Designing a minibinder for a UPF0033 domain

Our target was a UPF0033 domain-containing protein from Alphaproteobacteria, possibly just one domain of it. Its site combined a loop, a helix with hydrophobic and basic side chains, and a largely acidic helical patch.

The target sequence: MTQIDRKFDASGMRCPIPVLRATKEIKAMQTGEVLEILATDGQAPRDFRDYCKETGHEILLNEERDGTYVIVIRKG

The 93-residue starting minibinder: SLKGLSKEELKRKIKKLYREHARFWKKRSKKMLKILTKVAKKAMKKLVGEDDEEFEALVKEVLGDEEDEEDLEDYDEELAIDTFIDIVLDMPD

A model of the two together, with the target as the first chain:
Amino acid sequence: MTQIDRKFDASGMRCPIPVLRATKEIKAMQTGEVLEILATDGQAPRDFRDYCKETGHEILLNEERDGTYVIVIRKG
Amino acid sequence: SLKGLSKEELKRKIKKLYREHARFWKKRSKKMLKILTKVAKKAMKKLVGEDDEEFEALVKEVLGDEEDEEDLEDYDEELAIDTFIDIVLDMPD
Repeated sequence: MTQIDRKFDASGMRCPIPVLRATKEIKAMQTGEVLEILATDGQAPRDFRDYCKETGHEILLNEERDGTYVIVIRKG
Repeated sequence: SLKGLSKEELKRKIKKLYREHARFWKKRSKKMLKILTKVAKKAMKKLVGEDDEEFEALVKEVLGDEEDEEDLEDYDEELAIDTFIDIVLDMPD
């Protein structure tokens, strides 16, 4: 089970706020640490896949549970 | 509330953050690009309070031709501006 080092709840937030918040949280983390994000915006799963591709971070999980997206990112 | 950051440092950090996210959104959504631009402009006004030629040139580069403001009611502008500012204030040199 992957250890989550930081969590951030973006439920009810719309683009571009979840990605902005993730940038803030990741800046406070060390390489290899893991961020969990909860989001309800339908664009969030794609936005975070693209964000990680552009920034060199790694998606560890990207799934939907009862209308909430759970996105887990390891800082690259 | 500006912990020892000069106006020139703030200008540089705003432009850096804006450029990074503008590159991301330019490939994906012109609507989000316009929102980000509006947010960055308001952050510049709030934190710096004066014009910056380089920032204005960057905005023109990012948006290309001027576009009319669309109805952007599906986002929380105040939260977006505050988030952008918080990031700027925490950026390393």

Every structure and binding outcome here was computed, and none was measured.

At the start, binder helix 1 placed H21, F24 and W25 against the target, while its K27 and R28 paired with the acidic patch. Helix 2 covered the target's loop at P16, and helix 4 ran along target I17, L20 and K24. A script chose the binder substitutions, applying each trial to the best sequence so far, the working design.

Trial 1. The bottom line on R23->K + R28->N + L79->W + D86->S was poorer predicted binding. No reliable pose emerged, so the new contacts were unknown. Binder R28 had formed salt bridges with target D50 and E54, and losing that charge may have hurt, but the four substitutions could not be separated.

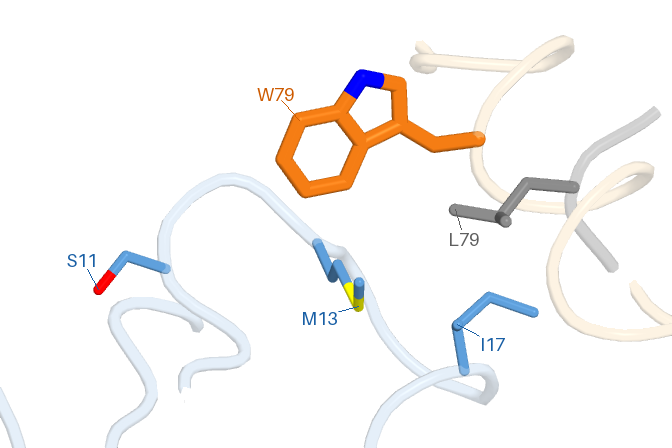
L79->W is shown with target S11, M13 and I17, with the old side chain gray, the new one orange and target residues blue. Each close-up shows one of several predicted models, with close polar atoms joined by dashes; only those that persist from model to model count as bonds in the text.

Trial 2. Benchmarked against the working design, F24->L ranked about equally for predicted binding. In helix 1, phenylalanine had rested on target D50 and Y51, whereas leucine met Y51 and E54, and binder K27 lost its salt bridge. A smaller hydrophobic side chain apparently sufficed. Like every tie, this one was not kept.

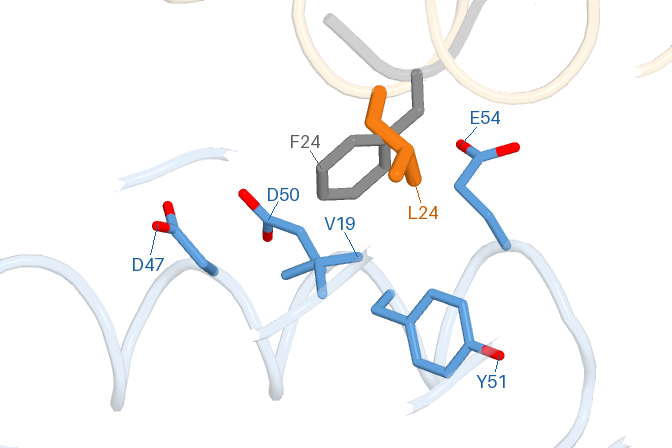
F24->L is shown with target V19, D47, D50, Y51 and E54.

Trial 3. Carrying T83->K, the modelled complex appeared far less stable than the working design's. Threonine in helix 4 had nestled against target L20 and R21, and the variant could not be placed with confidence. A long, positive lysine plausibly crowded that spot and was repelled by the arginine.

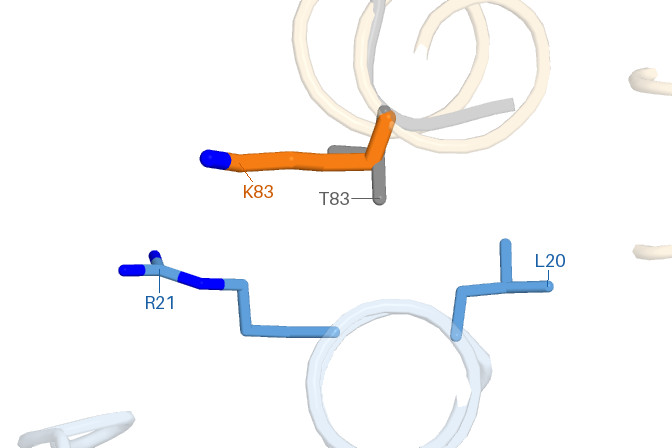
T83->K is shown with target L20 and R21.

Trial 4. With D90->P, the complex was expected to form about as readily. This helix 4 position went from grazing target K24 to grazing target K27. Binder I87 added contact with target T23 and a backbone hydrogen bond to target K27, without evident benefit.

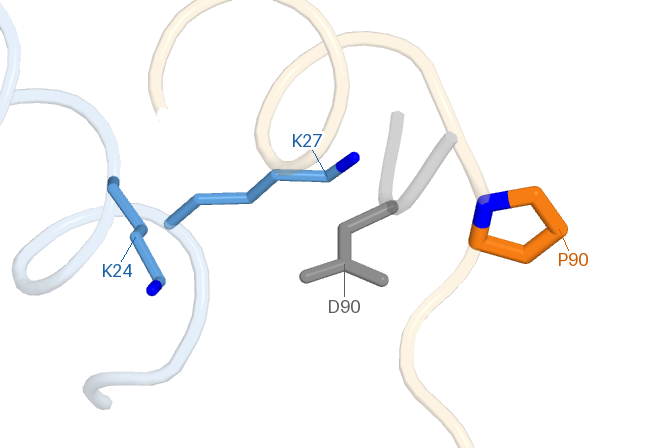
D90->P is shown with target K24 and K27.

Trial 5. The verdict on P92->E was essentially unchanged predicted binding. Neither side chain at this loop position engaged the target steadily. Contacts shifted elsewhere, with binder L17 reaching target L20 as binder T83 left it.

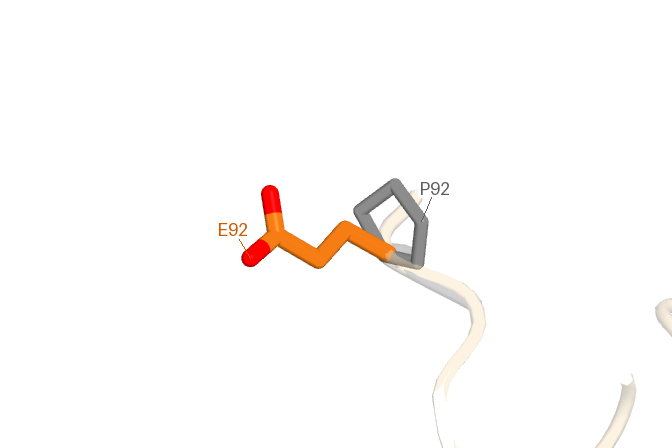
P92->E is shown with the old binder laid onto the new pose and no target residue near enough to draw.

Trial 6. Set against the working design, M91->S ranked about level for predicted binding. Neither methionine nor serine made lasting target contact from this loop, which probably explained the indifference.

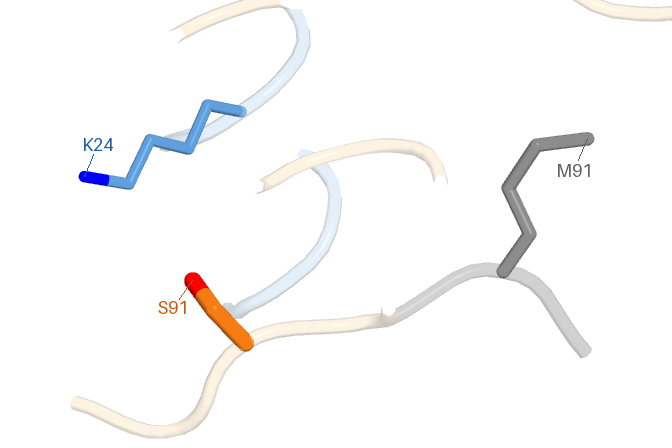
M91->S is shown with target K24, the old binder laid onto the new pose.

Trial 7. Carrying R28->T + I35->F + A80->M + I87->W, the modelled complex appeared far less stable. No trustworthy pose was found. Binder I35 had touched target P16, binder A80 target I17, and binder I87 target L20, K24 and K27. Enlarging all three may have spoiled the fit, as may losing the arginine's salt bridges. The starting sequence remained the working design.

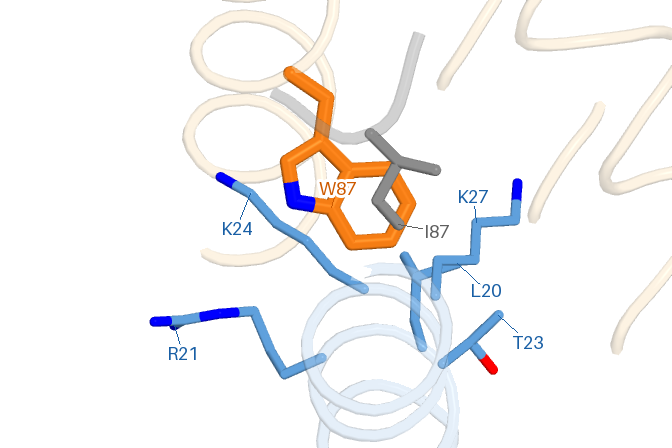
I87->W is shown with target L20, R21, T23, K24 and K27.

Trial 8. With M32->S, the complex was predicted to form more readily. Serine in helix 2 kept methionine's contacts with target C15 and P16. Binder Y75 and K31 now reached target R14, the lysine despite its like charge, while binder L79 left target I17. The shorter side chain perhaps let the target's loop settle closer. This became the working design.

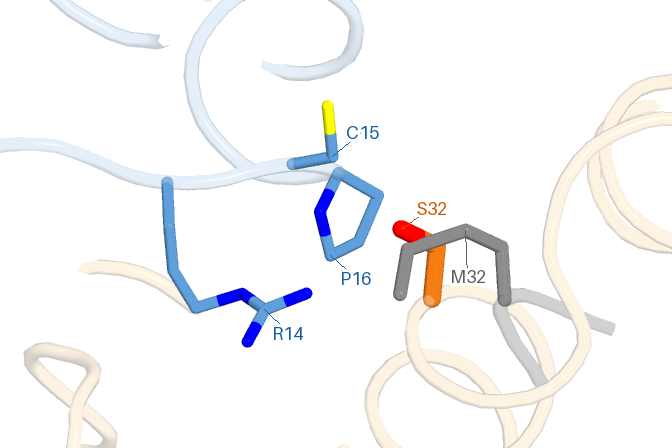
M32->S is shown with target R14, C15 and P16.

Trial 9. The upshot of K16->R was no real change in predicted binding. The exchange preserved a positive charge in helix 1, and neither residue had a consistent partner on the target.

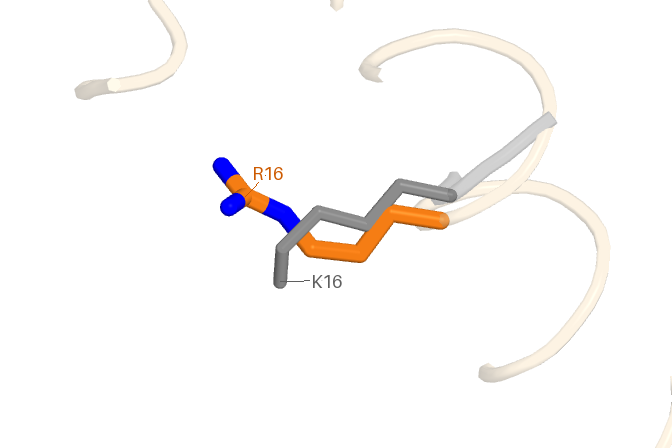
K16->R is shown with no target residue near enough to draw.

Trial 10. Benchmarked against the working design, F24->W ranked far lower for predicted binding. Phenylalanine by then touched target D47, D50, Y51 and E54, and tryptophan retained all but D47. That hardly explained so large a drop. Since leucine had been tolerated, the larger ring may have exceeded the available room.

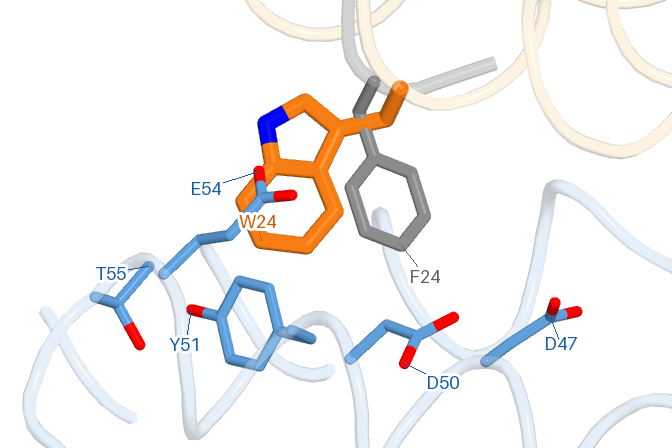
F24->W is shown with target D47, D50, Y51, E54 and T55.

Trial 11. Carrying D86->E, the modelled complex appeared about as stable as before. From helix 4, both acids lay against target K24 and formed a salt bridge with it, suggesting that the extra length added little.

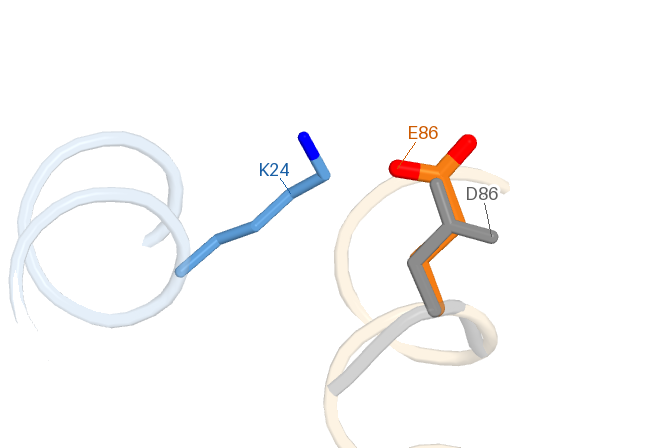
D86->E is shown with target K24.

Trial 12. After D76->E, the complex was expected to form more readily. Aspartate in helix 4 had only brushed target I17. Glutamate rested against it and engaged target R14 through a salt bridge and a hydrogen bond to its backbone, so here one extra methylene apparently supplied useful reach. Binder D71 also gained a backbone hydrogen bond with that arginine, while binder K31 lost its like-charge contact there and binder H21 left target L20. The substitution was kept.

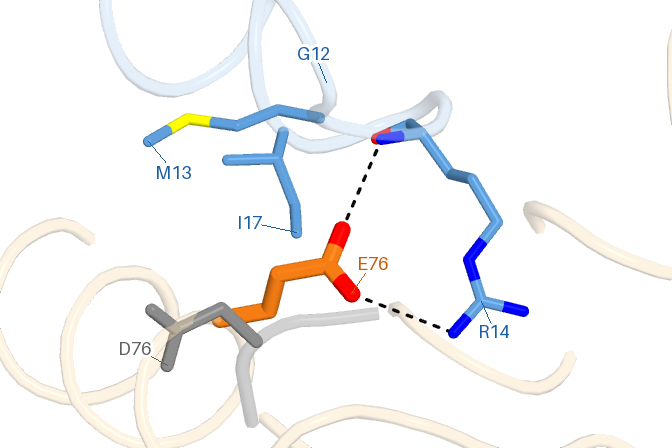
D76->E is shown with target G12, M13, R14 and I17.

Trial 13. The bottom line on L36->I + L89->I was improved predicted binding. In helix 2, L36 had scarcely reached target P16, whereas isoleucine fitted against both P16 and L20. Binder H21 also regained target L20. Position 89 made no steady contact either way, so better hydrophobic packing at 36 was the likelier cause, though it was never tested alone. Both substitutions were carried forward.

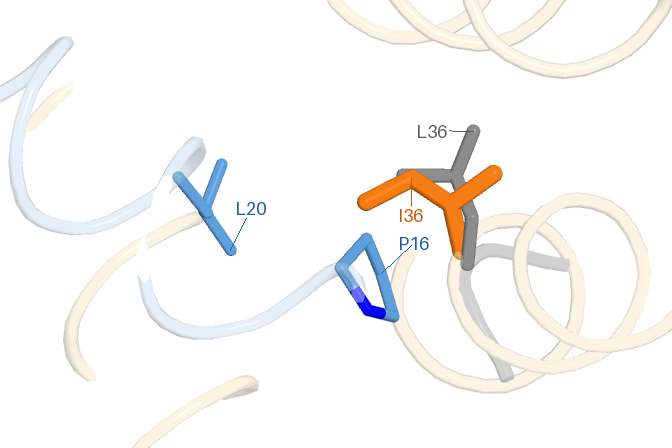
L36->I is shown with target P16 and L20.

Trial 14. Compared with the working design, H21->F + W25->Y + E76->D + L79->E ranked lower for predicted binding. Phenylalanine traded target T23 for V19. Tyrosine hydrogen-bonded to target D47 but gave up tryptophan's contacts with C15 and V19. The shorter acid at 76 lost its hydrogen bond to target R14, while binder E79 formed a salt bridge with target R21. The new polar contacts seemingly failed to repay the losses, though no single substitution could be blamed.

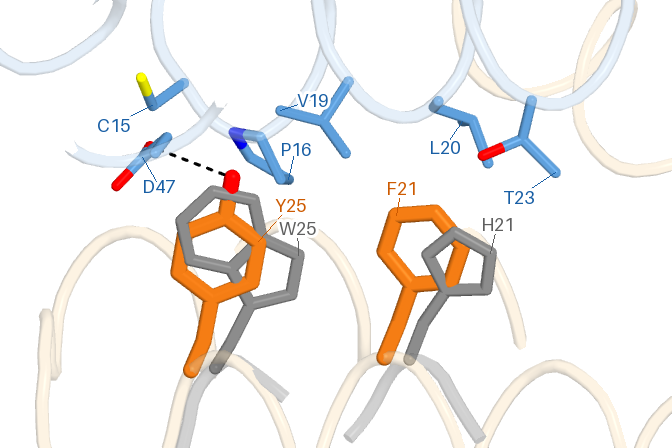
W25->Y + H21->F are shown with target C15, P16, V19, L20, T23 and D47.

Trial 15. Carrying H21->Q, the modelled complex appeared about as stable as the working design's. Glutamine in helix 1 held on to target L20 but lost histidine's contact with T23, which therefore seemed dispensable.

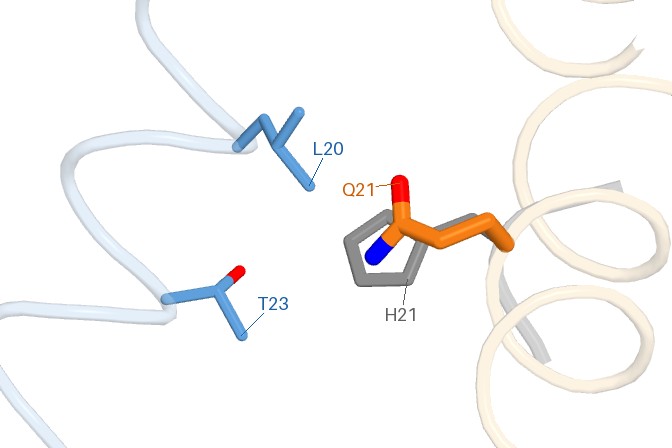
H21->Q is shown with target L20 and T23.

Trial 16. With K31->R + D71->E + L79->I + D93->Q, the complex was predicted to form more readily. In helix 2, lysine had only skimmed target R14, whereas arginine hydrogen-bonded to the backbone of target C15, despite the like charge nearby. Binder I79 kept target M13 but left R21. In the binder's loops, position 71 lost its backbone hydrogen bond with target R14, and 93 still had no steady partner. Binder Y75 gained a hydrogen bond to the backbone of target G12. The new bonds may have outweighed the losses, but credit could not be divided, and all four substitutions were kept.

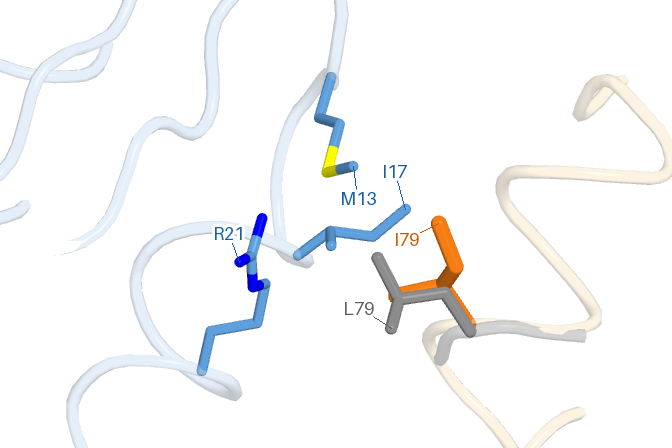
L79->I is shown with target M13, I17 and R21.

Trial 17. The verdict on R23->K + I35->E + F84->N + D86->I was far poorer predicted binding. Position 23 had no steady contact either way, while binder E35 put a charge against target P16, where isoleucine had been. Binder position 84 lost target L20, and 86 lost its salt bridge with target K24. The pose shifted, and binder R31 swapped its hydrogen bond to target C15 for a salt bridge with D41. Any of these changes could have contributed.

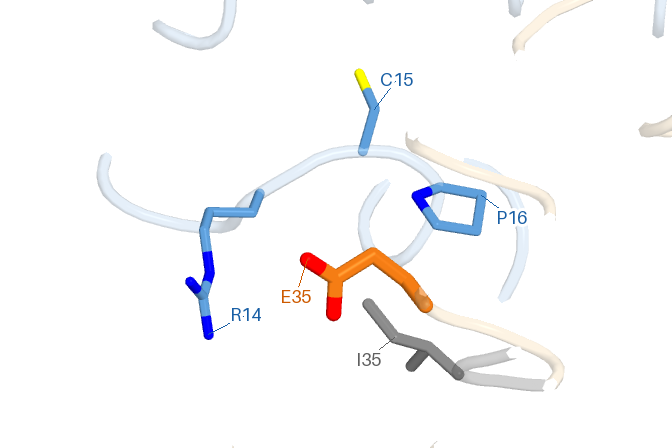
I35->E is shown with target R14, C15 and P16.

The best design was that of trial 16, carrying K31->R + M32->S + L36->I + D71->E + D76->E + L79->I + L89->I + D93->Q. It ranked far above the start for predicted binding, with a confidently modelled interface.

Its sequence: SLKGLSKEELKRKIKKLYREHARFWKKRSKRSLKIITKVAKKAMKKLVGEDDEEFEALVKEVLGDEEDEEELEDYEEEIAIDTFIDIVIDMPQ

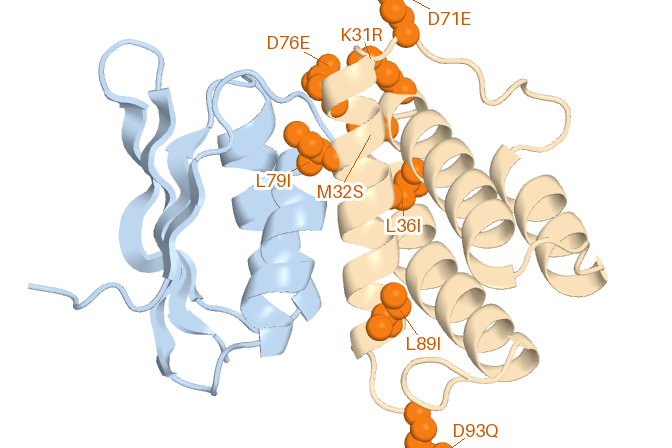
The whole final complex is shown with the target pale blue, the binder pale orange and side chains that differ from the start as orange spheres.

So what did this target want? Around its loop, the predictions favored a small serine at binder position 32 and a glutamate at 76, long enough to reach target R14. Each helped on its own. Isoleucine at 36, against target P16 and L20, and arginine at 31, bonding to the loop's backbone, were favored only alongside other substitutions.

The favored models also retained a hydrophobic face of binder W25, I35, A80, F84 and I87, centered on target P16, I17 and L20. Complementary charges flanked it, with binder K27 and R28 facing the acidic patch and either acid at 86 facing target K24. Binder position 24 accepted phenylalanine or leucine, and 21 histidine or glutamine.

The predictions argued most clearly against tryptophan at binder position 24 and lysine in place of the compact threonine at 83. More tentatively, because those substitutions came in groups, they discouraged removing binder R28 or W25, or adding much bulk or polarity to the hydrophobic face.